A tryptophan sits on one of the helices of our target, a bacterial RNA polymerase sigma-70 factor (possibly just one domain of it), among a mix of greasy and charged side chains. The binder facing it is a nanobody of 120 residues. Every structure and binding effect here comes from computation, and none has been measured in a laboratory.

Target sequence: MNKQITFIDIVKRHRGILYKVITMYCTNDDDKKDLEQEILIQIWKSLSSYNDSYAITTWLYRISMNVAISHYRKTFKKKVTLYD

Starting nanobody: QVQLQESGGGLVQAGGSLRLSCAASGRTSNILFMAWFRQTPGKEREFVAAISWKGSTTLYADSVKGRLTISRGNAKNTVSLQMNVLKPDDTAVYYCAAIGAIFLDLYEYWGQGTQVTVSS

Structure prediction before any mutation:
């Protein structure tokens, strides 16, 4: 299956899950754009490893949350460093 | 909103090299990544490589790993595909594609394609 077509279809069908994760971890538009990019690139990279063992929604939630948490930790470290 | 223009295709002998370029113009600020696809007559377009617009993250199809390299071009808003050790099986029309997003509303753009022909 063409990886680009599957990627676009999956994101369109499950946009709500991904949007909720982004808005949960980010408030300003520049940070949301950065997190959006990180999440979508990770989904793209991981698409070939998806299988029917999990619902697609559970798989997307796990990836997006892992990316968002990692993003938050990096952003928090930068803020602490600047104030030190 | 985004226009893509491929260049650098042509005829090359097996074992040779070719460098493709894709220039993006228009509203490029929301591009997530750029990709190359290729298509032979009677087959579906095949993914070749992708690169993130803002970062250095790259992905390759298994069939081209080690021979083809995607990178950001020196010129603003360009990507390149360096193609080495070319084989007749690499003969195809190569398409540039861009995928962008605005808070997960996705859009895609395609170039017109450039022919690559690898002779024995």

Residues are numbered sequentially along each chain, without an antibody numbering scheme. That tryptophan, the target's Trp44, meets the nanobody's Phe33, Phe47, Ala50 and Leu59, while the CDR3 loop reaches across to the target's Arg15, Tyr19 and Glu36. Every swap is made in the nanobody, on the best design so far, which we call the working design.

What does Ser52Gly do in CDR2?

Prediction: It ranks worse. Ser52 only grazes the target's Ile41, and glycine keeps no stable contact, while the binder's nearby Lys54 stops resting against the target's Gln37. So slight a contact explains little, but the serine may help shape the loop.

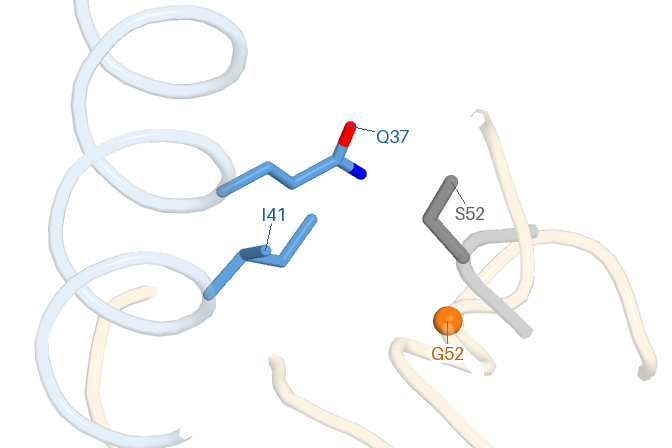
Ser52Gly beside the target's Gln37 and Ile41, with the old side chain gray, the new one orange and target residues blue. Only one of the repeated predictions is pictured each time, with dashes for its possible hydrogen bonds; the text counts only contacts that most of the models share.

How does the CDR1 pair Leu32Ala/Phe33Leu fare?

Prediction: It outperforms the start in silico and becomes the working design. Ala32 retreats to the fringe of the target's Gln37 and Leu40, which leucine lay against. Leu33 keeps the phenylalanine's partners, the target's Phe7 and Trp44, and adds Leu40 and Ile41. An aliphatic side chain may nestle better into this hydrophobic patch, though neither swap can take the credit alone.

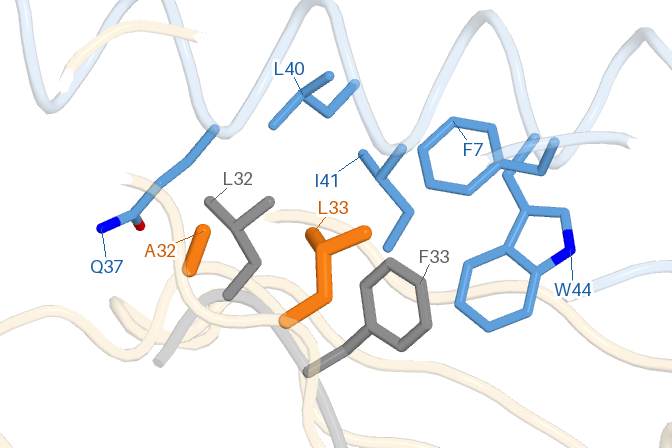
Leu32Ala/Phe33Leu with the target's Phe7, Gln37, Leu40, Ile41 and Trp44.

What happens in CDR3 with Leu104Gly?

Prediction: The swap is predicted to be severely damaging. Leu104 lies among the target's Arg15, Leu18, Tyr19, Ile22 and Glu36, with a backbone hydrogen bond to Glu36. Glycine holds none of these, and the binder's Asp105 loses its salt bridge to Arg15. The binder's Ile102 picks up Leu18 and Glu36, apparently a poor substitute for a leucine anchor.

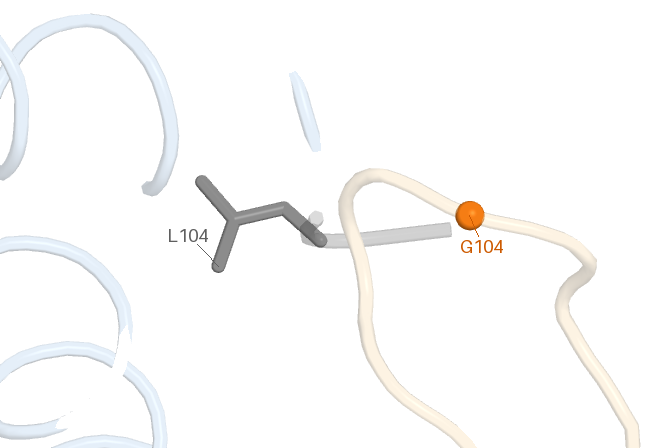
Leu104Gly, with the old binder laid onto the new pose and no target residue near enough to draw.

What should we expect from Lys54Trp in CDR2?

Prediction: This design is predicted to bind worse. Lysine forms a salt bridge with the target's Asp34. Tryptophan gives that up and leans on the target's Lys33 and Gln37, keeping the backbone hydrogen bond to Gln37. Farther off, the binder's Glu108 loses a hydrogen bond to the target's Gln4. A bulky ring may be ill suited to this polar stretch.

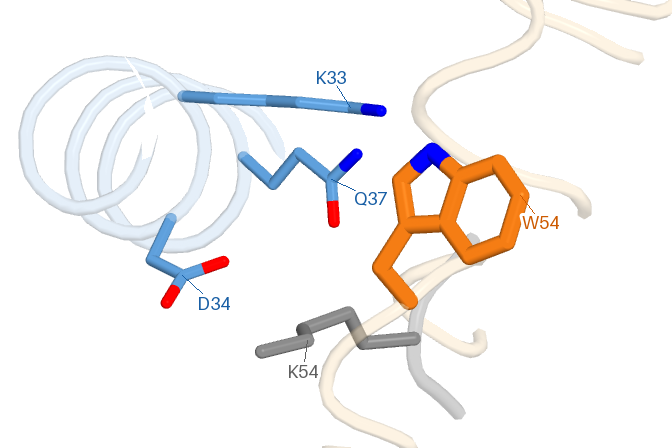
Lys54Trp near the target's Lys33, Asp34 and Gln37.

Where does Phe103Tyr/Leu104Gly, in CDR3, leave us?

Prediction: It underperforms the working design in silico. Tyr103 still meets the target's Tyr19 and lies against Glu36, but lacks the phenylalanine's contact with Lys32 and its backbone hydrogen bond to Glu36. Gly104 merely brushes the target's Arg15. The whole nanobody shifts, taking its Phe47 off the target's Trp44. The missing leucine is the likely cause, given how its removal fares alone.

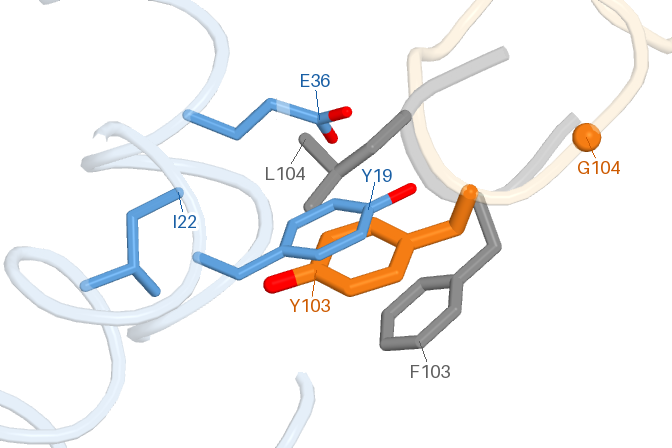
Phe103Tyr/Leu104Gly near the target's Tyr19, Ile22 and Glu36, with the old binder laid onto the new pose.

Does Ile102Val, in the same loop, make a difference?

Prediction: The ranking hardly moves, so we keep the working design. Both side chains only skim the target's Glu36, and the methyl group that separates them seems to have little to do, despite small contact changes elsewhere.

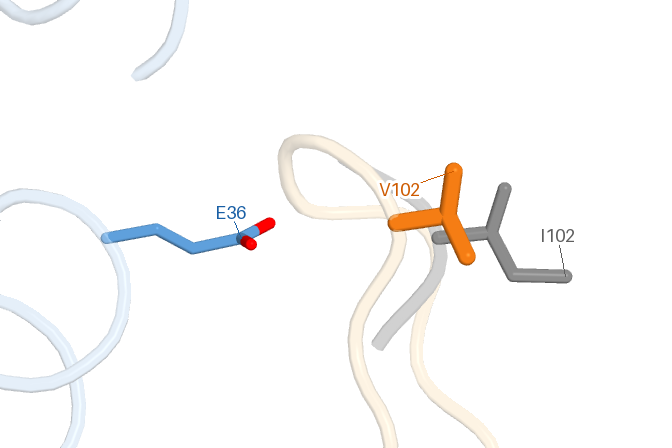
Ile102Val next to the target's Glu36.

How does the interface take Ala50Phe in CDR2?

Prediction: It is predicted to be tolerated, without gain, and is not kept. Alanine touches the target's Trp44, and phenylalanine extends to Ile41 and Lys45 as well. Meanwhile the binder's Leu33 loses the target's Phe7, Leu40 and Ile41, so the ring seems to gain ground at its neighbor's expense.

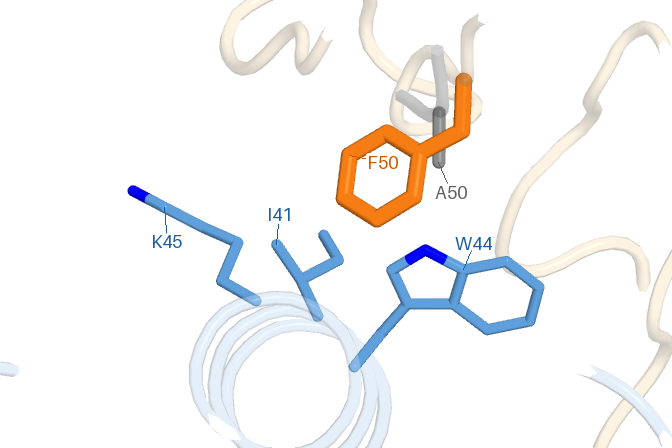
Ala50Phe with the target's Ile41, Trp44 and Lys45.

And Ala101Phe in CDR3?

Prediction: It ranks far worse. Ala101 sits against the target's Glu36, and with phenylalanine there the complex cannot be modelled with confidence. We have no reliable new contacts to read, but a ring may well be too large for the space.

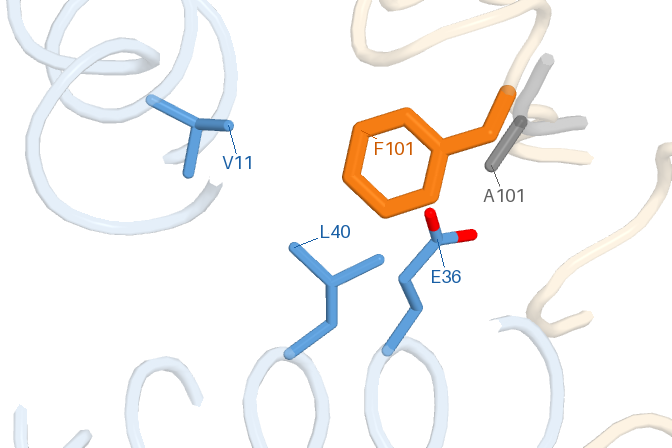
Ala101Phe near the target's Val11, Glu36 and Leu40.

What comes of Leu33Ile in CDR1?

Prediction: The swap is predicted to be advantageous, and we carry it forward. Isoleucine keeps the leucine's hold on the target's Leu40, Ile41 and Trp44 but lets go of Phe7. The binder's Ala32 settles against the target's Gln37, and its Asp105 against Arg15. Branching closer to the backbone may fit this patch more snugly, even with a shorter reach.

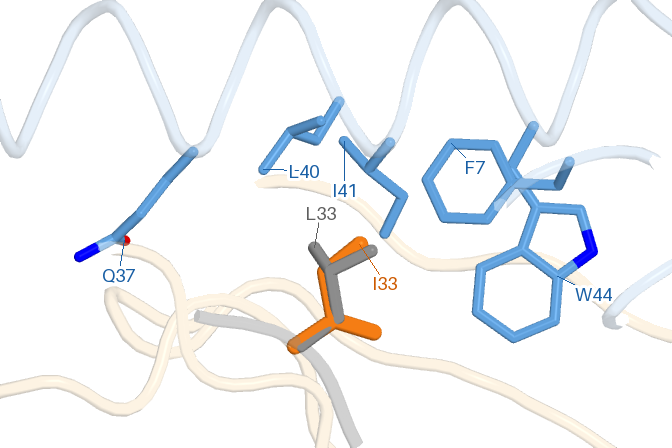
Leu33Ile among the target's Phe7, Gln37, Leu40, Ile41 and Trp44.

Does Thr57Ser in CDR2 change the ranking?

Prediction: It comes out about level, and threonine stays. Both residues hydrogen bond to the target's Glu38 and touch Ile41, so the methyl group looks dispensable, although the binder's Ala32 slips off the target's Gln37.

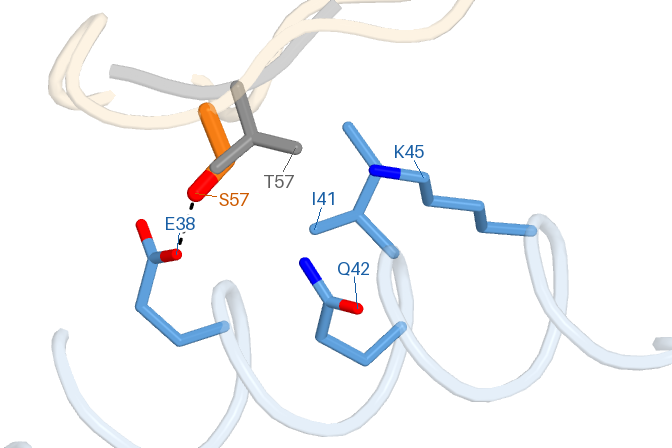
Thr57Ser with the target's Glu38, Ile41, Gln42 and Lys45.

What about reversing a CDR2 charge with Lys54Glu?

Prediction: The reversal is predicted to be tolerated, but brings no gain and is set aside. In the working design, lysine lies against the target's Asp34 and hydrogen bonds through its backbone to Gln37, whereas glutamate scarcely reaches Gln37. A positive charge therefore seems unnecessary, and the tryptophan's trouble here is more plausibly its bulk or hydrophobicity.

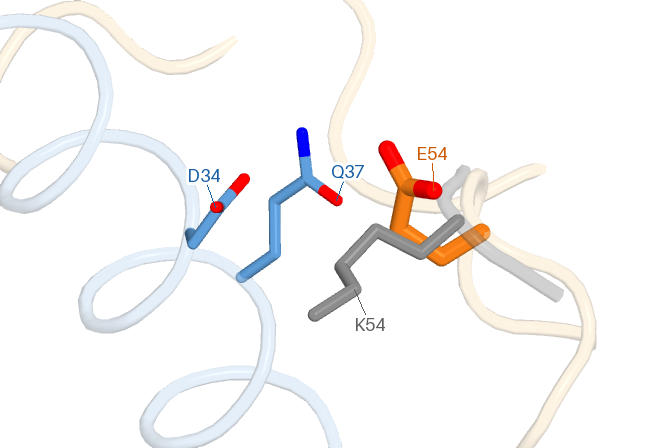
Lys54Glu near the target's Asp34 and Gln37.

How does CDR3 respond to Leu104Ser/Asp105Tyr?

Prediction: The pair is predicted to bind much worse. The leucine's contacts with the target's Arg15, Leu18, Ile22, Glu36 and Leu40 vanish, as does the aspartate's salt bridge to Arg15, and neither replacement finds a lasting partner. The nanobody moves, pulling its Phe47 and Ala50 away from the target's Trp44. Losing the leucine could be enough, so the aspartate's own worth remains unknown.

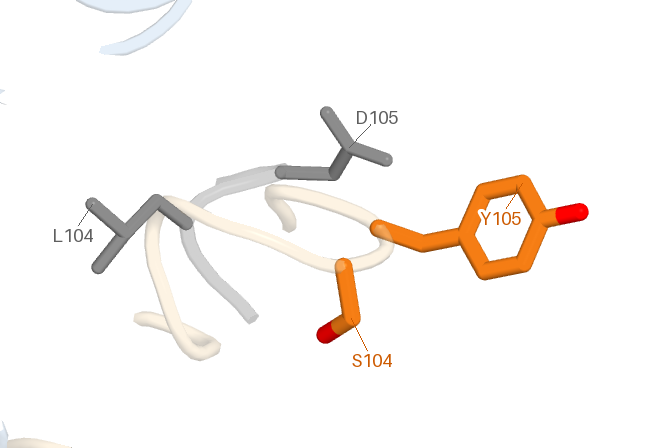
Leu104Ser/Asp105Tyr, with the old binder laid onto the new pose and no target residue within drawing range.

What does Ser52Ala do in CDR2?

Prediction: It underperforms in silico by a wide margin. Serine now rests against the target's Ile41, which alanine hardly reaches. The binder's Ser56 also loses a hydrogen bond to the target's Glu38, and its Lys54 and Ala101 leave Asp34 and Glu36 respectively. Since glycine also does worse, the serine hydroxyl may organize this loop, though the contacts do not show how.

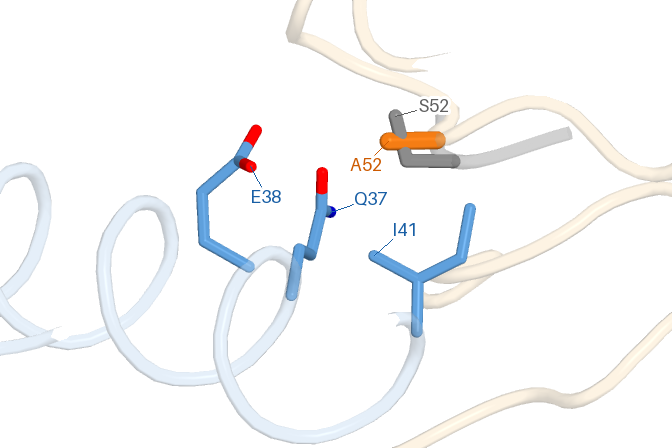
Ser52Ala with the target's Gln37, Glu38 and Ile41.

Where does Ile33Tyr in CDR1 rank?

Prediction: It ranks far worse than the working design. Tyrosine touches the target's Phe7 and Trp44, as the original phenylalanine does, but abandons Leu40 and Ile41. The binder's Ser52 loses Ile41 too. This suggests that the patch prefers a compact aliphatic side chain to a ring, and the polar hydroxyl may add to the cost.

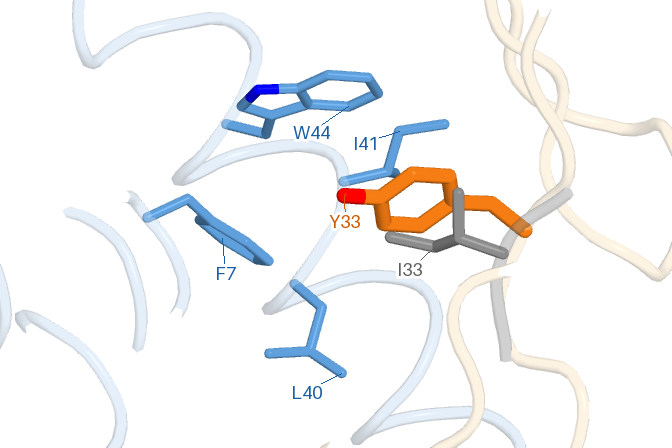
Ile33Tyr among the target's Phe7, Leu40, Ile41 and Trp44.

What follows from Glu108Leu in CDR3?

Prediction: This design is predicted to bind better and becomes the working design. Glutamate hydrogen bonds to the target's Gln4 and lies against Ile8. Leucine keeps only Ile8, and the binder's Trp110 also leaves Gln4. No new contact accounts for the gain, but a hydrophobic side chain is plausibly a better neighbor for isoleucine than a charge that must shed water.

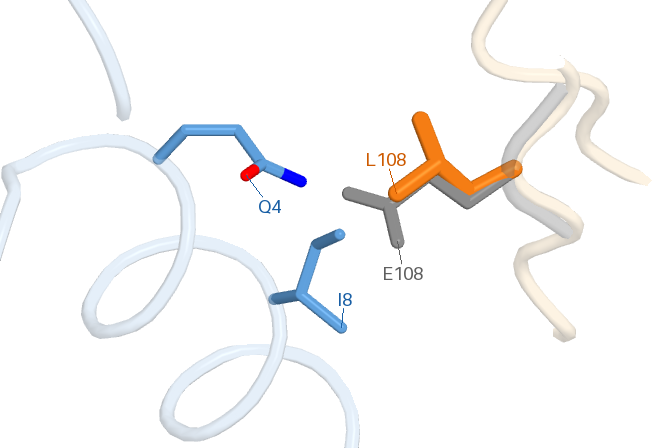
Glu108Leu beside the target's Gln4 and Ile8.

How do the CDR3 swaps Ile102Val/Phe103Tyr do together?

Prediction: They rank about even with the working design and are not adopted. Val102, like isoleucine, stays at the edge of the target's Glu36. Tyr103 preserves the phenylalanine's contacts with the target's Tyr19, Asp29 and Lys32 and its backbone hydrogen bonds to Arg15 and Glu36. It adds hydrogen bonds to Asp29, which may merely replace bonds to water.

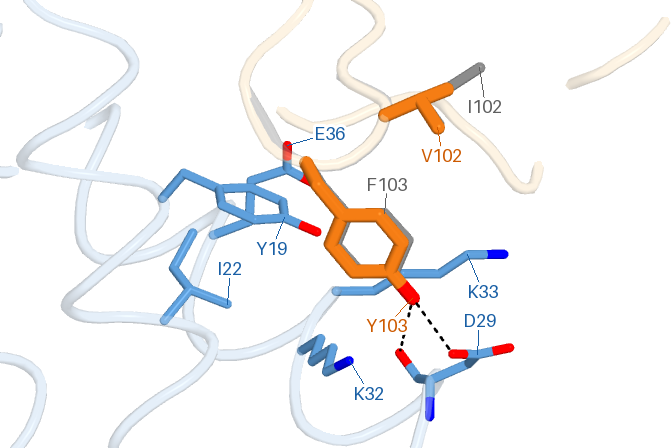
Ile102Val/Phe103Tyr with the target's Tyr19, Ile22, Asp29, Lys32, Lys33 and Glu36.

What does Leu104Gly do in the present working design?

Prediction: It is predicted to be damaging. This time glycine retains the backbone hydrogen bond to the target's Glu36, but the leucine's contacts with Leu18, Ile22, Glu36 and Leu40 are gone. The binder's Phe103 gains the target's Ile22 and loses Asp29. The side chain itself, then, appears to matter.

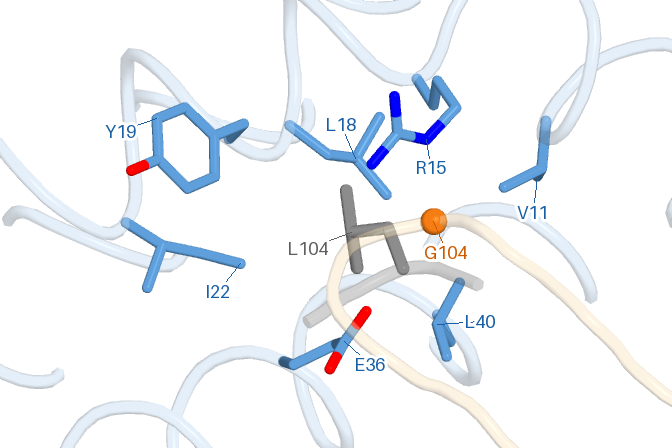
Leu104Gly with the target's Val11, Arg15, Leu18, Tyr19, Ile22, Glu36 and Leu40.

The best design overall carries Leu32Ala/Phe33Ile/Glu108Leu. It ranks far better than the start, and its interface is predicted with confidence.

Final nanobody: QVQLQESGGGLVQAGGSLRLSCAASGRTSNIAIMAWFRQTPGKEREFVAAISWKGSTTLYADSVKGRLTISRGNAKNTVSLQMNVLKPDDTAVYYCAAIGAIFLDLYLYWGQGTQVTVSS

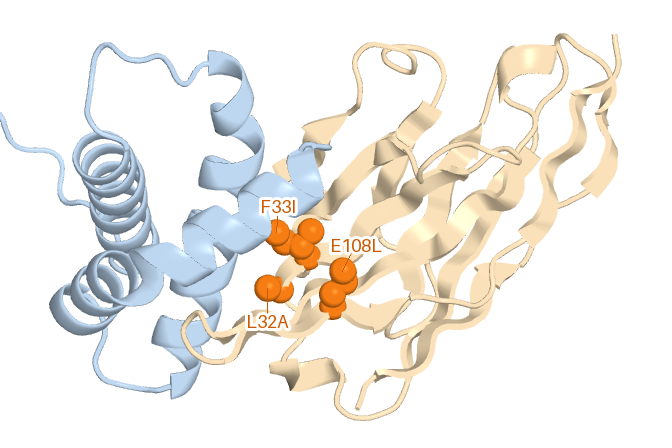
The whole final complex, with the target pale blue, the binder pale orange and side chains that differ from the start as orange spheres.

So what does this target want from a binder? The predictions favor aliphatic side chains on its hydrophobic patches: Ile33 against the target's Leu40, Ile41 and Trp44, Leu104 against Leu18, Ile22 and Leu40, and Leu108 beside Ile8. They also favor keeping serine at binder position 52 and a small residue at 101, while either phenylalanine or tyrosine serves at 103. In the final model, the binder's Phe37, Phe47, Ala50, Leu59 and Ile99 surround the target's Trp44, its CDR3 backbone hydrogen bonds to Glu36, and its Asp105 pairs with Arg15, though these features are not tested in isolation.

Binder positions 50, 57 and 102 accept the swaps tried, and 54 takes either charge. The predictions argue against aromatic rings at 33, 54 and 101, against removing the hydroxyl at 52, and, most consistently, against shrinking Leu104.